Nanobody edits against an FHA domain-containing protein

The target was an FHA domain-containing protein from the TACK group, possibly a single domain of it: MVKVKCPYCNYEFDYDPHNPYCPNCGSVVPPPSQPQQQPQATPQQPTSQPRLAASRYVIYAVKQDGSRGKVAEVVEGGPEVVLGRYELYSYAWRDPDTISRVHVRFVVRNGKLYVRDDGSINGTYIDGQDIRGKGEVELPPGKEALLVNPKAPVIKLVAEPI

The starting nanobody, numbered sequentially along the chain, was: EVQLQASGGGLVQAGGSLRLSCAASGRTFGLNMMAWFRQAPGKEREFVTAIFWRTGSTSYTDSVKGRFTISRDNAKNTVYLEMNSLKPEDTAVYYCATRFGGIGLSARDEENLNYWGQGTQVTVSS

Modelled complex:
């Protein structure tokens, strides 16, 4: 029986290779005996030195009635976070099947949150600009990322530091 | 939107058992977990247990371990809470709750659950 730490939420649990899911946040956890680098270039080394502040962002899906649902937390030094149809469907204003299964990717670098369109069919839009093919784009606190359609959004995302 | 309906509460003597149900309906695509929280009169709502939809992975607050069991029926989009060896301190309104996504967000924190059922009263007499 091997204890592991979830790379997304830091929860410790007994790893079961037949059920490689974190019981705290539900994320897929890689096997402990075969270190996996995340598919991104994000550094994954643990920090042994004290930090005065760790940069963390919560990603919200904004519903059409103005309320918000938390959909992810992204932490500097942690794994990149992918959001797509499975995570976002229930928050869609319209046409939820137009969200790609792998749509956007979030990472925190140097205290700032970045978003990348991860090859979506219909695009990701910040300030009306399609960010497909533009790599990582900063998403400042409160700035909207619109999925699928910049004028009639399907999904609206905002982020706030914690 | 998804709707959650909790049921199965009631009055039971200490040492007894109850089974709660939480049925999900409506917009259920992407449903990946269900949690039970409870709130006793005058107290804050607290985490009881959770199950993750795709895997059946479960967690429990310490005070219910060995007495409560959470399970699911995927065909009915329904989660069950079997409560055994009930104690008066288990008296509370029991709520089921869920969220979509939630990567990196603890399911034990009620602020991370975006959809809530009405609740069902459990009363355990001494």
């Amino acid at each position: 029986m091997v204890k592991v730490k979830c790379p997304y939420c830091n929860y410790e649990f007994d790893y079961d290779p037949h059920n490689p899911y974190c019981p705290n946040c539900g994320s897929v956890v890689p096997p402990p005996s075969q270190p996996q680098q995340q598919p991104q270039a994000t550094p994954q080394q643990p920090t042994s030195q004290p930090r005065l502040a760790a940069s963390r962002y919560v990603i919200y899906a904004v519903k059409q009635d103005g309320s918000r649902g938390k959909v992810a937390e992204v932490v500097e030094g942690g794994p990149e976070v992918v959001l797509g149809r499975y995570e976002l469907y229930s928050y869609a204003w319209r046409d939820p099947d137009t969200i790609s299964r792998v749509h956007v990717r979030f990472v925190v670098r140097n205290g700032k949150l970045y978003v990348r369109d991860d090859g979506s069919i219909n695009g990701t839009y910040i300030d009306g600009q399609d960010i497909r093919g533009k790599g990582e784009v900063e998403l400042p606190p409160g700035k909207e990322a619109l999925l699928v359609n910049p004028k009639a959004p399907v999904i609206k995302l905002v982020a706030e530091p914690i | 939107e998804v709707q959650l309906q909790a049921s199965g509460g009631g009055l039971v003597q200490a040492g007894g058992s109850l089974r709660l149900s939480c049925a999900a309906s409506g917009r259920t695509f992407g449903l990946n977990m269900m949690a039970w929280f409870r709130q006793a009169p005058g107290k804050e709502r607290e985490f009881v247990t959770a199950i993750f939809w795709r895997t059946g992975s479960t967690s429990y607050t310490d005070s219910v371990k060995g007495r409560f069991t959470i399970s699911r029926d995927n065909a009915k989009n329904t989660v069950y809470l079997e409560m055994n060896s009930l104690k008066p301190e288990d008296t509370a309104v029991y709520y089921c709750a869920t969220r979509f996504g939630g990567i990196g967000l603890s399911a034990r924190d009620e602020e991370n659950l975006n959809y809530w059922g009405q609740g069902t009263q459990v009363t355990v007499s001494s």

All structures and outcomes here were computed, and none was confirmed by experiment.

The first candidate made the edit S106L in the starting design, which served as the reference. In CDR3, S106 had hydrogen-bonded to target N24. The S106L variant showed poorer predicted binding. L106 found no steady partner, binder G102 switched its backbone bond from target V71 to E87, and binder I103 let go of target E73 and V81. The serine hydroxyl probably helped hold the loop in register.

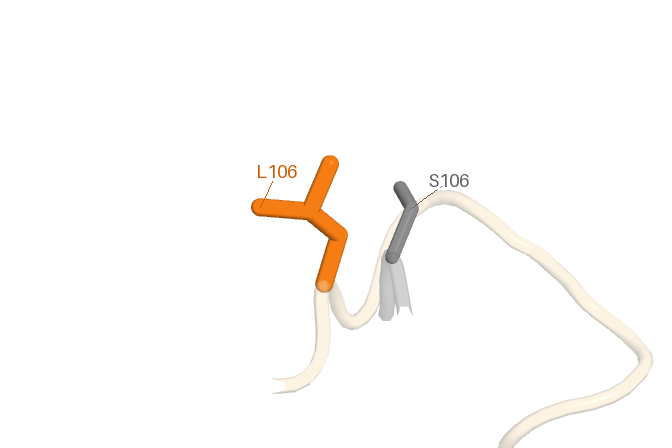
S106L with the old binder laid onto the new pose, the old side chain gray and the new one orange; target residues, blue in close-ups, are too distant to appear. Each close-up shows one of several predicted models, with close polar atoms joined by dashes; the text follows the consensus of the predictions, so the two can differ.

Next came L105W in CDR3, where the leucine had rested against target K70, V71, A72 and E73. The computed verdict was a large loss. The binder could no longer be placed reliably, so there were no new contacts to interpret. An indole may have been too bulky to lie against this target strand.

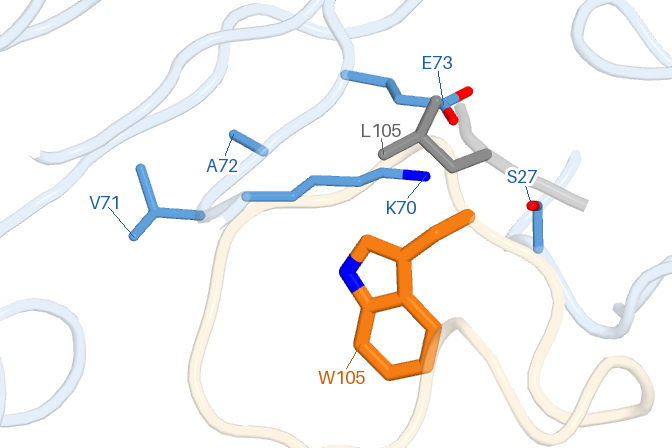
L105W with target S27, K70, V71, A72 and E73.

R54Y was paired with I103R. R54 in CDR2 had touched target Y86, while I103 in CDR3 had packed against target Y8 and V81 and made backbone bonds with V71 and E73. This binder was predicted to bind far more weakly than the reference. Its position on the target was uncertain. Placing a charge against nonpolar side chains was a plausible cost, but the two edits were not separated.

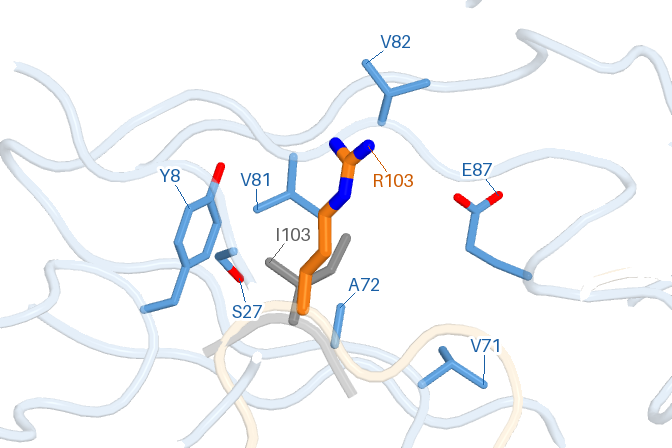
I103R with target Y8, V71, V81 and E87.

F52I changed a CDR2 ring that had lain across target N24, C25 and G26. The prediction was severely impaired binding. No dependable arrangement of the complex emerged. A flat ring probably covered this target loop better than a shorter, branched side chain could.

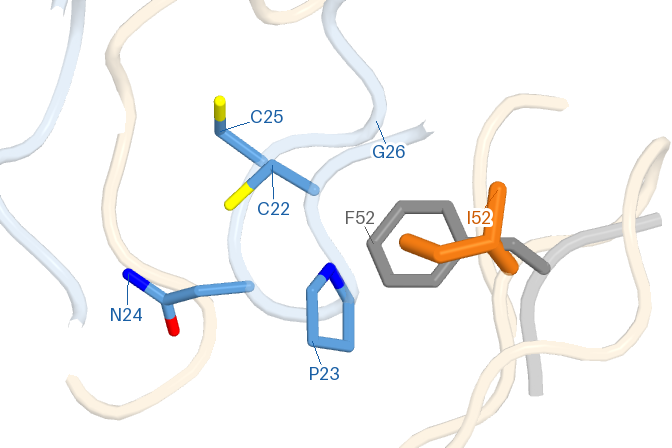
F52I with target C22 through G26.

R27I and G102S came together. R27 in CDR1 had touched target Y89 and bonded to the backbone of A92, and G102 in CDR3 had shared a backbone bond with target V71. Compared with the reference, this binder showed a large loss of predicted affinity. Its pose was unresolved. Either losing the arginine's reach or crowding the glycine's position might have been responsible.

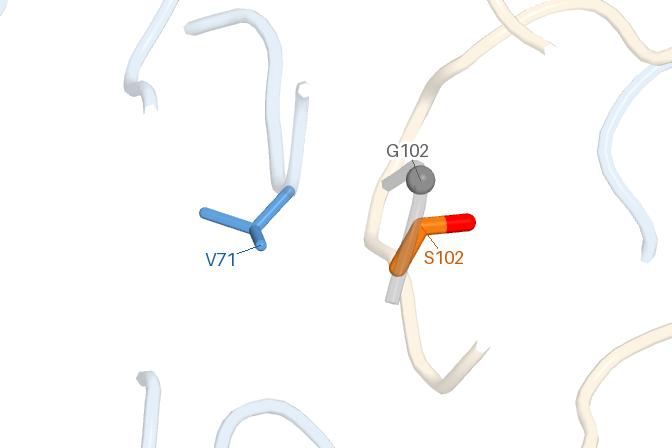
G102S with target V71.

N114F replaced a CDR3 asparagine that had touched target G69 and hydrogen-bonded to Y91. With this edit, interaction with the target was expected to be strongly disfavoured. No trustworthy pose was found. Phenylalanine could not supply the amide's hydrogen bond, and its ring may have needed more room than the site offered.

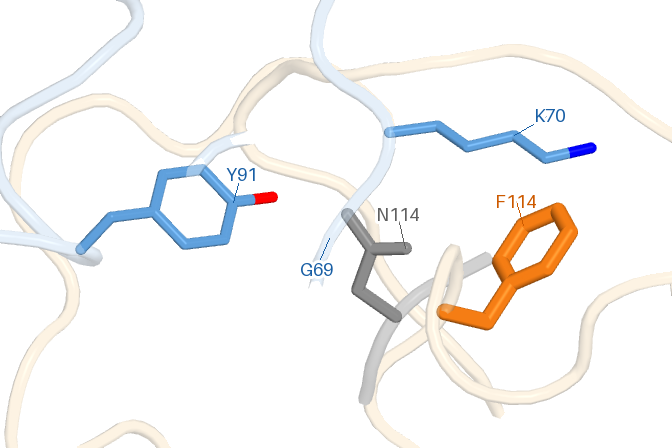
N114F laid onto the earlier design's pose, with target G69, K70 and Y91.

G30L and N32I both altered CDR1, where G30 had grazed target Y86 and N32 had packed against it. The variant showed much poorer modelled binding. Its contacts could not be assigned with confidence. Branched nonpolar side chains might have distorted the loop beside the tyrosine, though neither edit could be blamed individually.

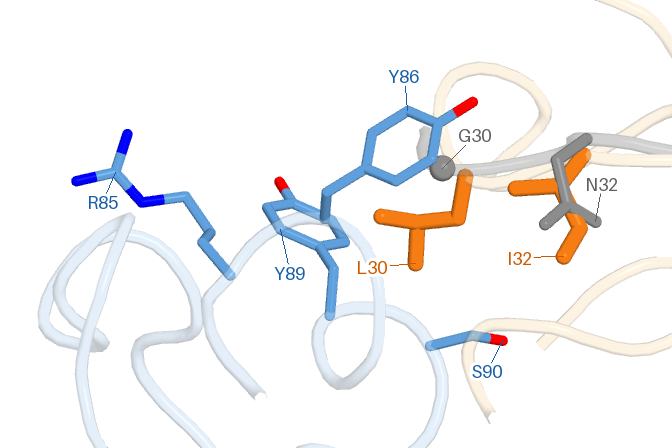
G30L and N32I laid onto the earlier design's pose, with target R85, Y86, Y89 and S90.

Another candidate combined R54E in CDR2 with N114A in CDR3. R54 had leaned on target Y86, and N114 had contacted target G69 and Y91. The computed verdict was a gain, and this candidate became the reference. E54 had no steady contact, A114 only brushed target Y91, and binder F100 lost its backbone bond to that tyrosine. These contacts did not explain the gain, and neither edit could take sole credit. Since the hydrogen bond at 114 appeared dispensable here, bulk became the likelier problem with N114F.

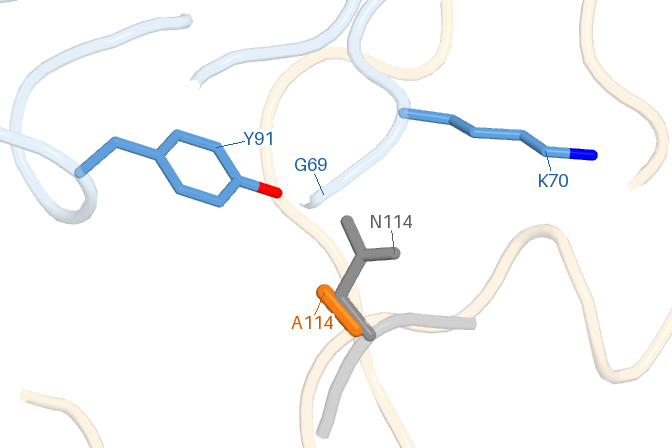
N114A with target G69, K70 and Y91.

F52L and T55V were made in CDR2. F52 had covered target P23 through G26, and T55 had touched target Y21. This binder was predicted to bind much more weakly than the reference. V55 still reached Y21, but L52 kept only P23 and G26. Elsewhere, CDR1 lost contacts with target R85, Y86 and A92, while the binder gained others at target N19, C25 and E87. Given the F52I result, removal of the ring was the likelier cause.

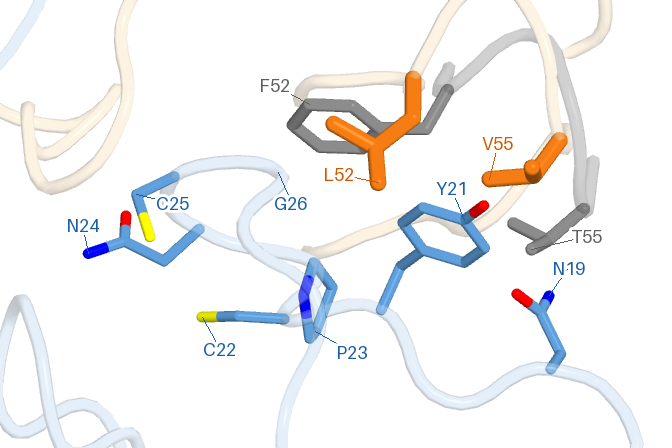
F52L and T55V with target N19 and Y21 through G26.

G30Y in CDR1 was joined by I103L in CDR3. G30 had skimmed target Y86, and I103 had sat against target Y8 and V81 with its backbone bonded to V71 and E73. Relative to the reference, predicted affinity fell sharply. The complex had no well-defined pose. Isoleucine's branching may have suited the strand-like backbone pairing, but the added tyrosine could equally have been at fault.

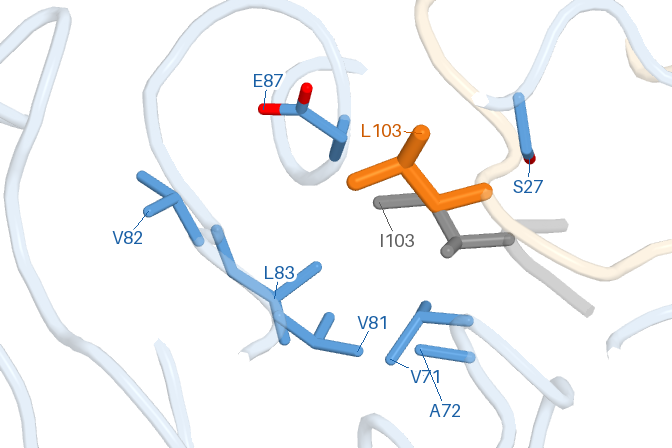
I103L with target V71, A72, V81, L83 and E87.

G101P changed a CDR3 glycine that had made only glancing contact with target V71 and E87. The prediction was improved binding, and the edit was carried forward. P101 packed against target Y86, and binder N32 now hydrogen-bonded to that tyrosine. In CDR2, T55 gained a backbone bond to target N19, and S57 met target P23. Binder R27 lost its bond to target A92, and F29 left target R85 and Y86. Proline probably stiffened the loop in a useful shape while offering the tyrosine a nonpolar surface.

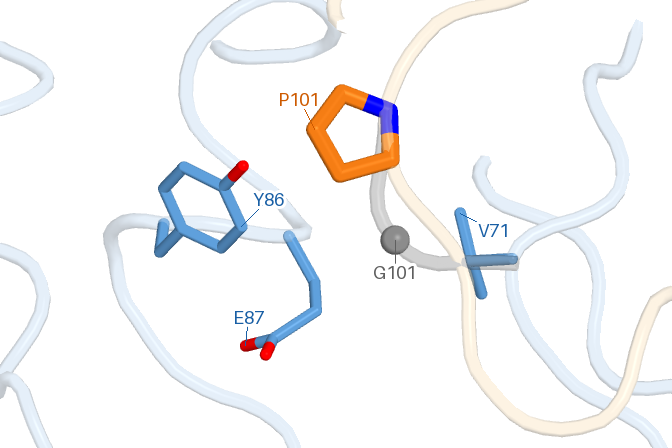
G101P with target V71, Y86 and E87.

R99L replaced a CDR3 arginine that had hydrogen-bonded to the backbone of target C25. Under this edit, the modelled interaction was heavily disfavoured. The binder had no reliable placement. Leucine's side chain cannot donate a hydrogen bond, so an anchor to the target loop was probably lost.

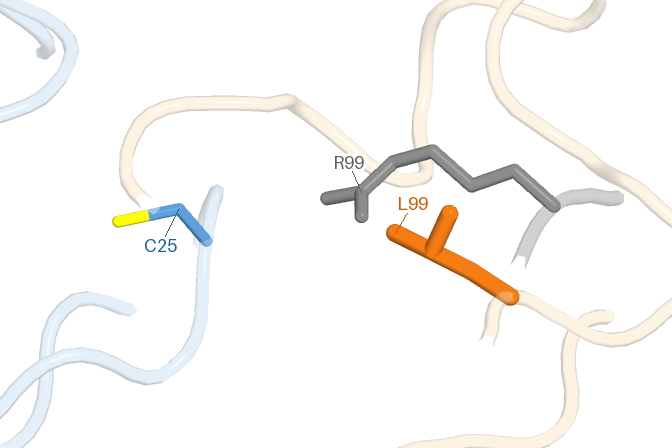
R99L with target C25.

E111S shortened a CDR3 glutamate that had scarcely reached target K70. The variant showed better predicted binding and became the reference. S111 hydrogen-bonded to K70 through both backbone and side chain, although binder R108 lost its bond to target Y11. The small hydroxyl apparently suited the lysine's position better than the longer glutamate had, despite that residue's complementary charge.

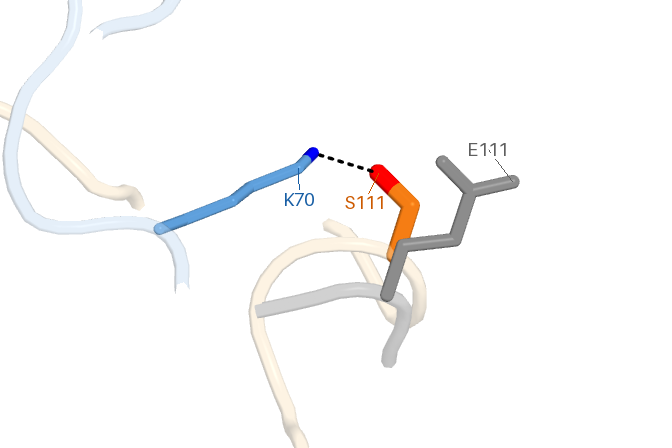
E111S with target K70.

F29V in CDR1 was tried with T58W in CDR2. F29 had rested on target Y89, and T58 had lightly touched target P23. The computed verdict was roughly neutral, and the reference was kept. V29 only grazed target S90, and W58 stayed at the fringe of P23. Both positions seemed peripheral, although opposing effects could have cancelled.

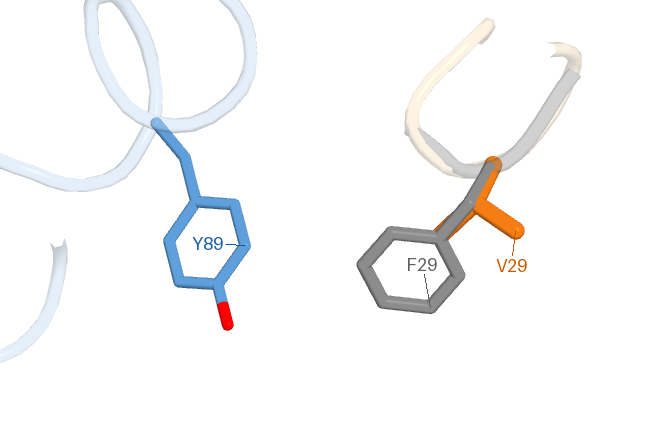
F29V with target Y89.

S111W changed the CDR3 serine whose backbone and hydroxyl had both bonded to target K70. This binder was expected to bind far more weakly than the reference. W111 kept only the backbone bond. Together with the glutamate result, this suggested that the site favoured a small polar side chain.

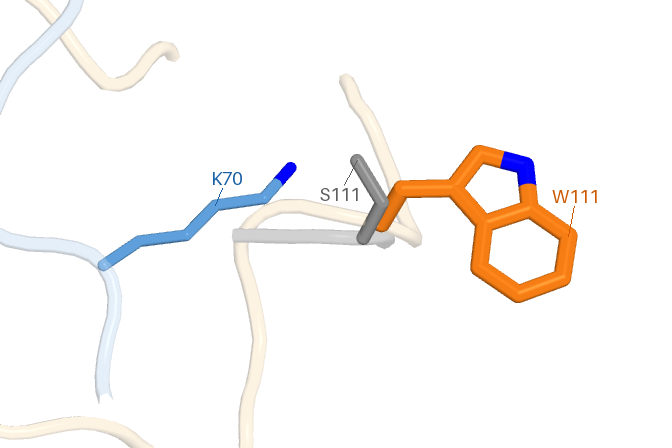
S111W with target K70.

I103W enlarged the CDR3 residue that had packed against target Y8, V81 and E87 and paired with the backbone of V71 and E73. Against the reference, it showed a large loss of computed affinity. W103 kept all those contacts and added hydrogen bonds to target E87 and the V82 backbone. At target Y11, binder R108 regained its bond and S59 lost its packing. The contacts did not account for the loss, though strain from fitting the indole was one possibility.

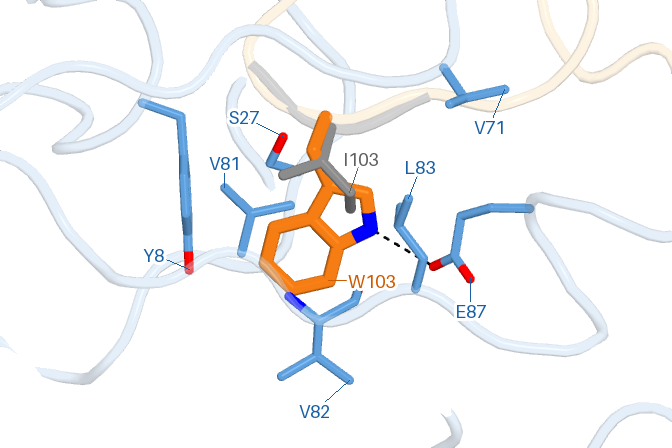
I103W with target Y8, V71, V81, V82 and E87.

G104S added a side chain to a CDR3 glycine whose backbone had bonded to target S27. The prediction was greatly impaired binding. No credible pose remained. The loop may have needed the close approach or unusual backbone angles that glycine allows.

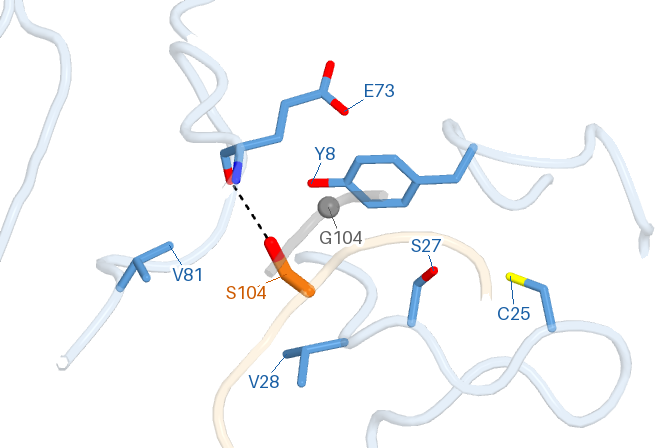
G104S with target Y8, C25, S27, V28, E73 and V81.

The best design overall carried R54E, G101P, E111S and N114A. It had a confidently modelled interface and was predicted to bind far better than the start. Its sequence was: EVQLQASGGGLVQAGGSLRLSCAASGRTFGLNMMAWFRQAPGKEREFVTAIFWETGSTSYTDSVKGRFTISRDNAKNTVYLEMNSLKPEDTAVYYCATRFPGIGLSARDESNLAYWGQGTQVTVSS

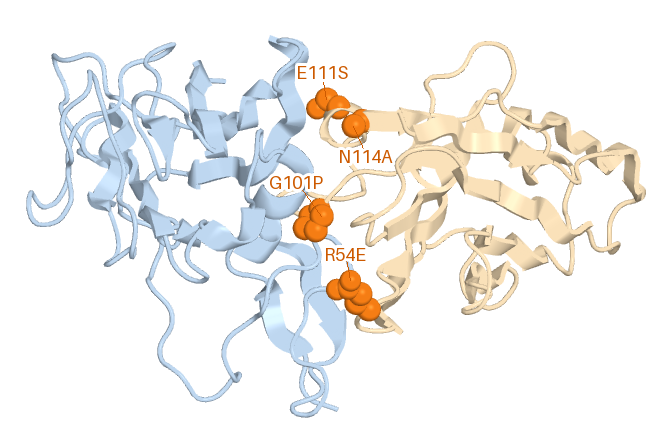
The final complex, with the target pale blue, the binder pale orange and the side chains of R54E, G101P, E111S and N114A as orange spheres.

The predictions favoured a binder whose CDR3 joined two parts of the target, the loop around N24 and the strand from K70 to E73. On the loop, they favoured an aromatic ring at binder position 52 in CDR2, an arginine at 99 to reach the C25 backbone, glycine at 104 beside S27, and a small hydroxyl at 106 for N24. On the strand, they favoured medium-sized aliphatic residues, binder I103 and L105, with the backbone pairing of I103 intact, and a serine at 111 for target K70.

At the target helix, proline at binder position 101 suited Y86, while binder F100 lay against S90 and Y91. Binder E54 and A114 were supported only as a pair, with E54 packing against and hydrogen-bonding to target Y86 in the final complex. The predictions argued against tryptophan at binder positions 103, 105 and 111, phenylalanine at 114, serine at 104, and aliphatic replacements for F52, R99 or S106. Overall, they favoured keeping those anchors and fitting compact side chains around them.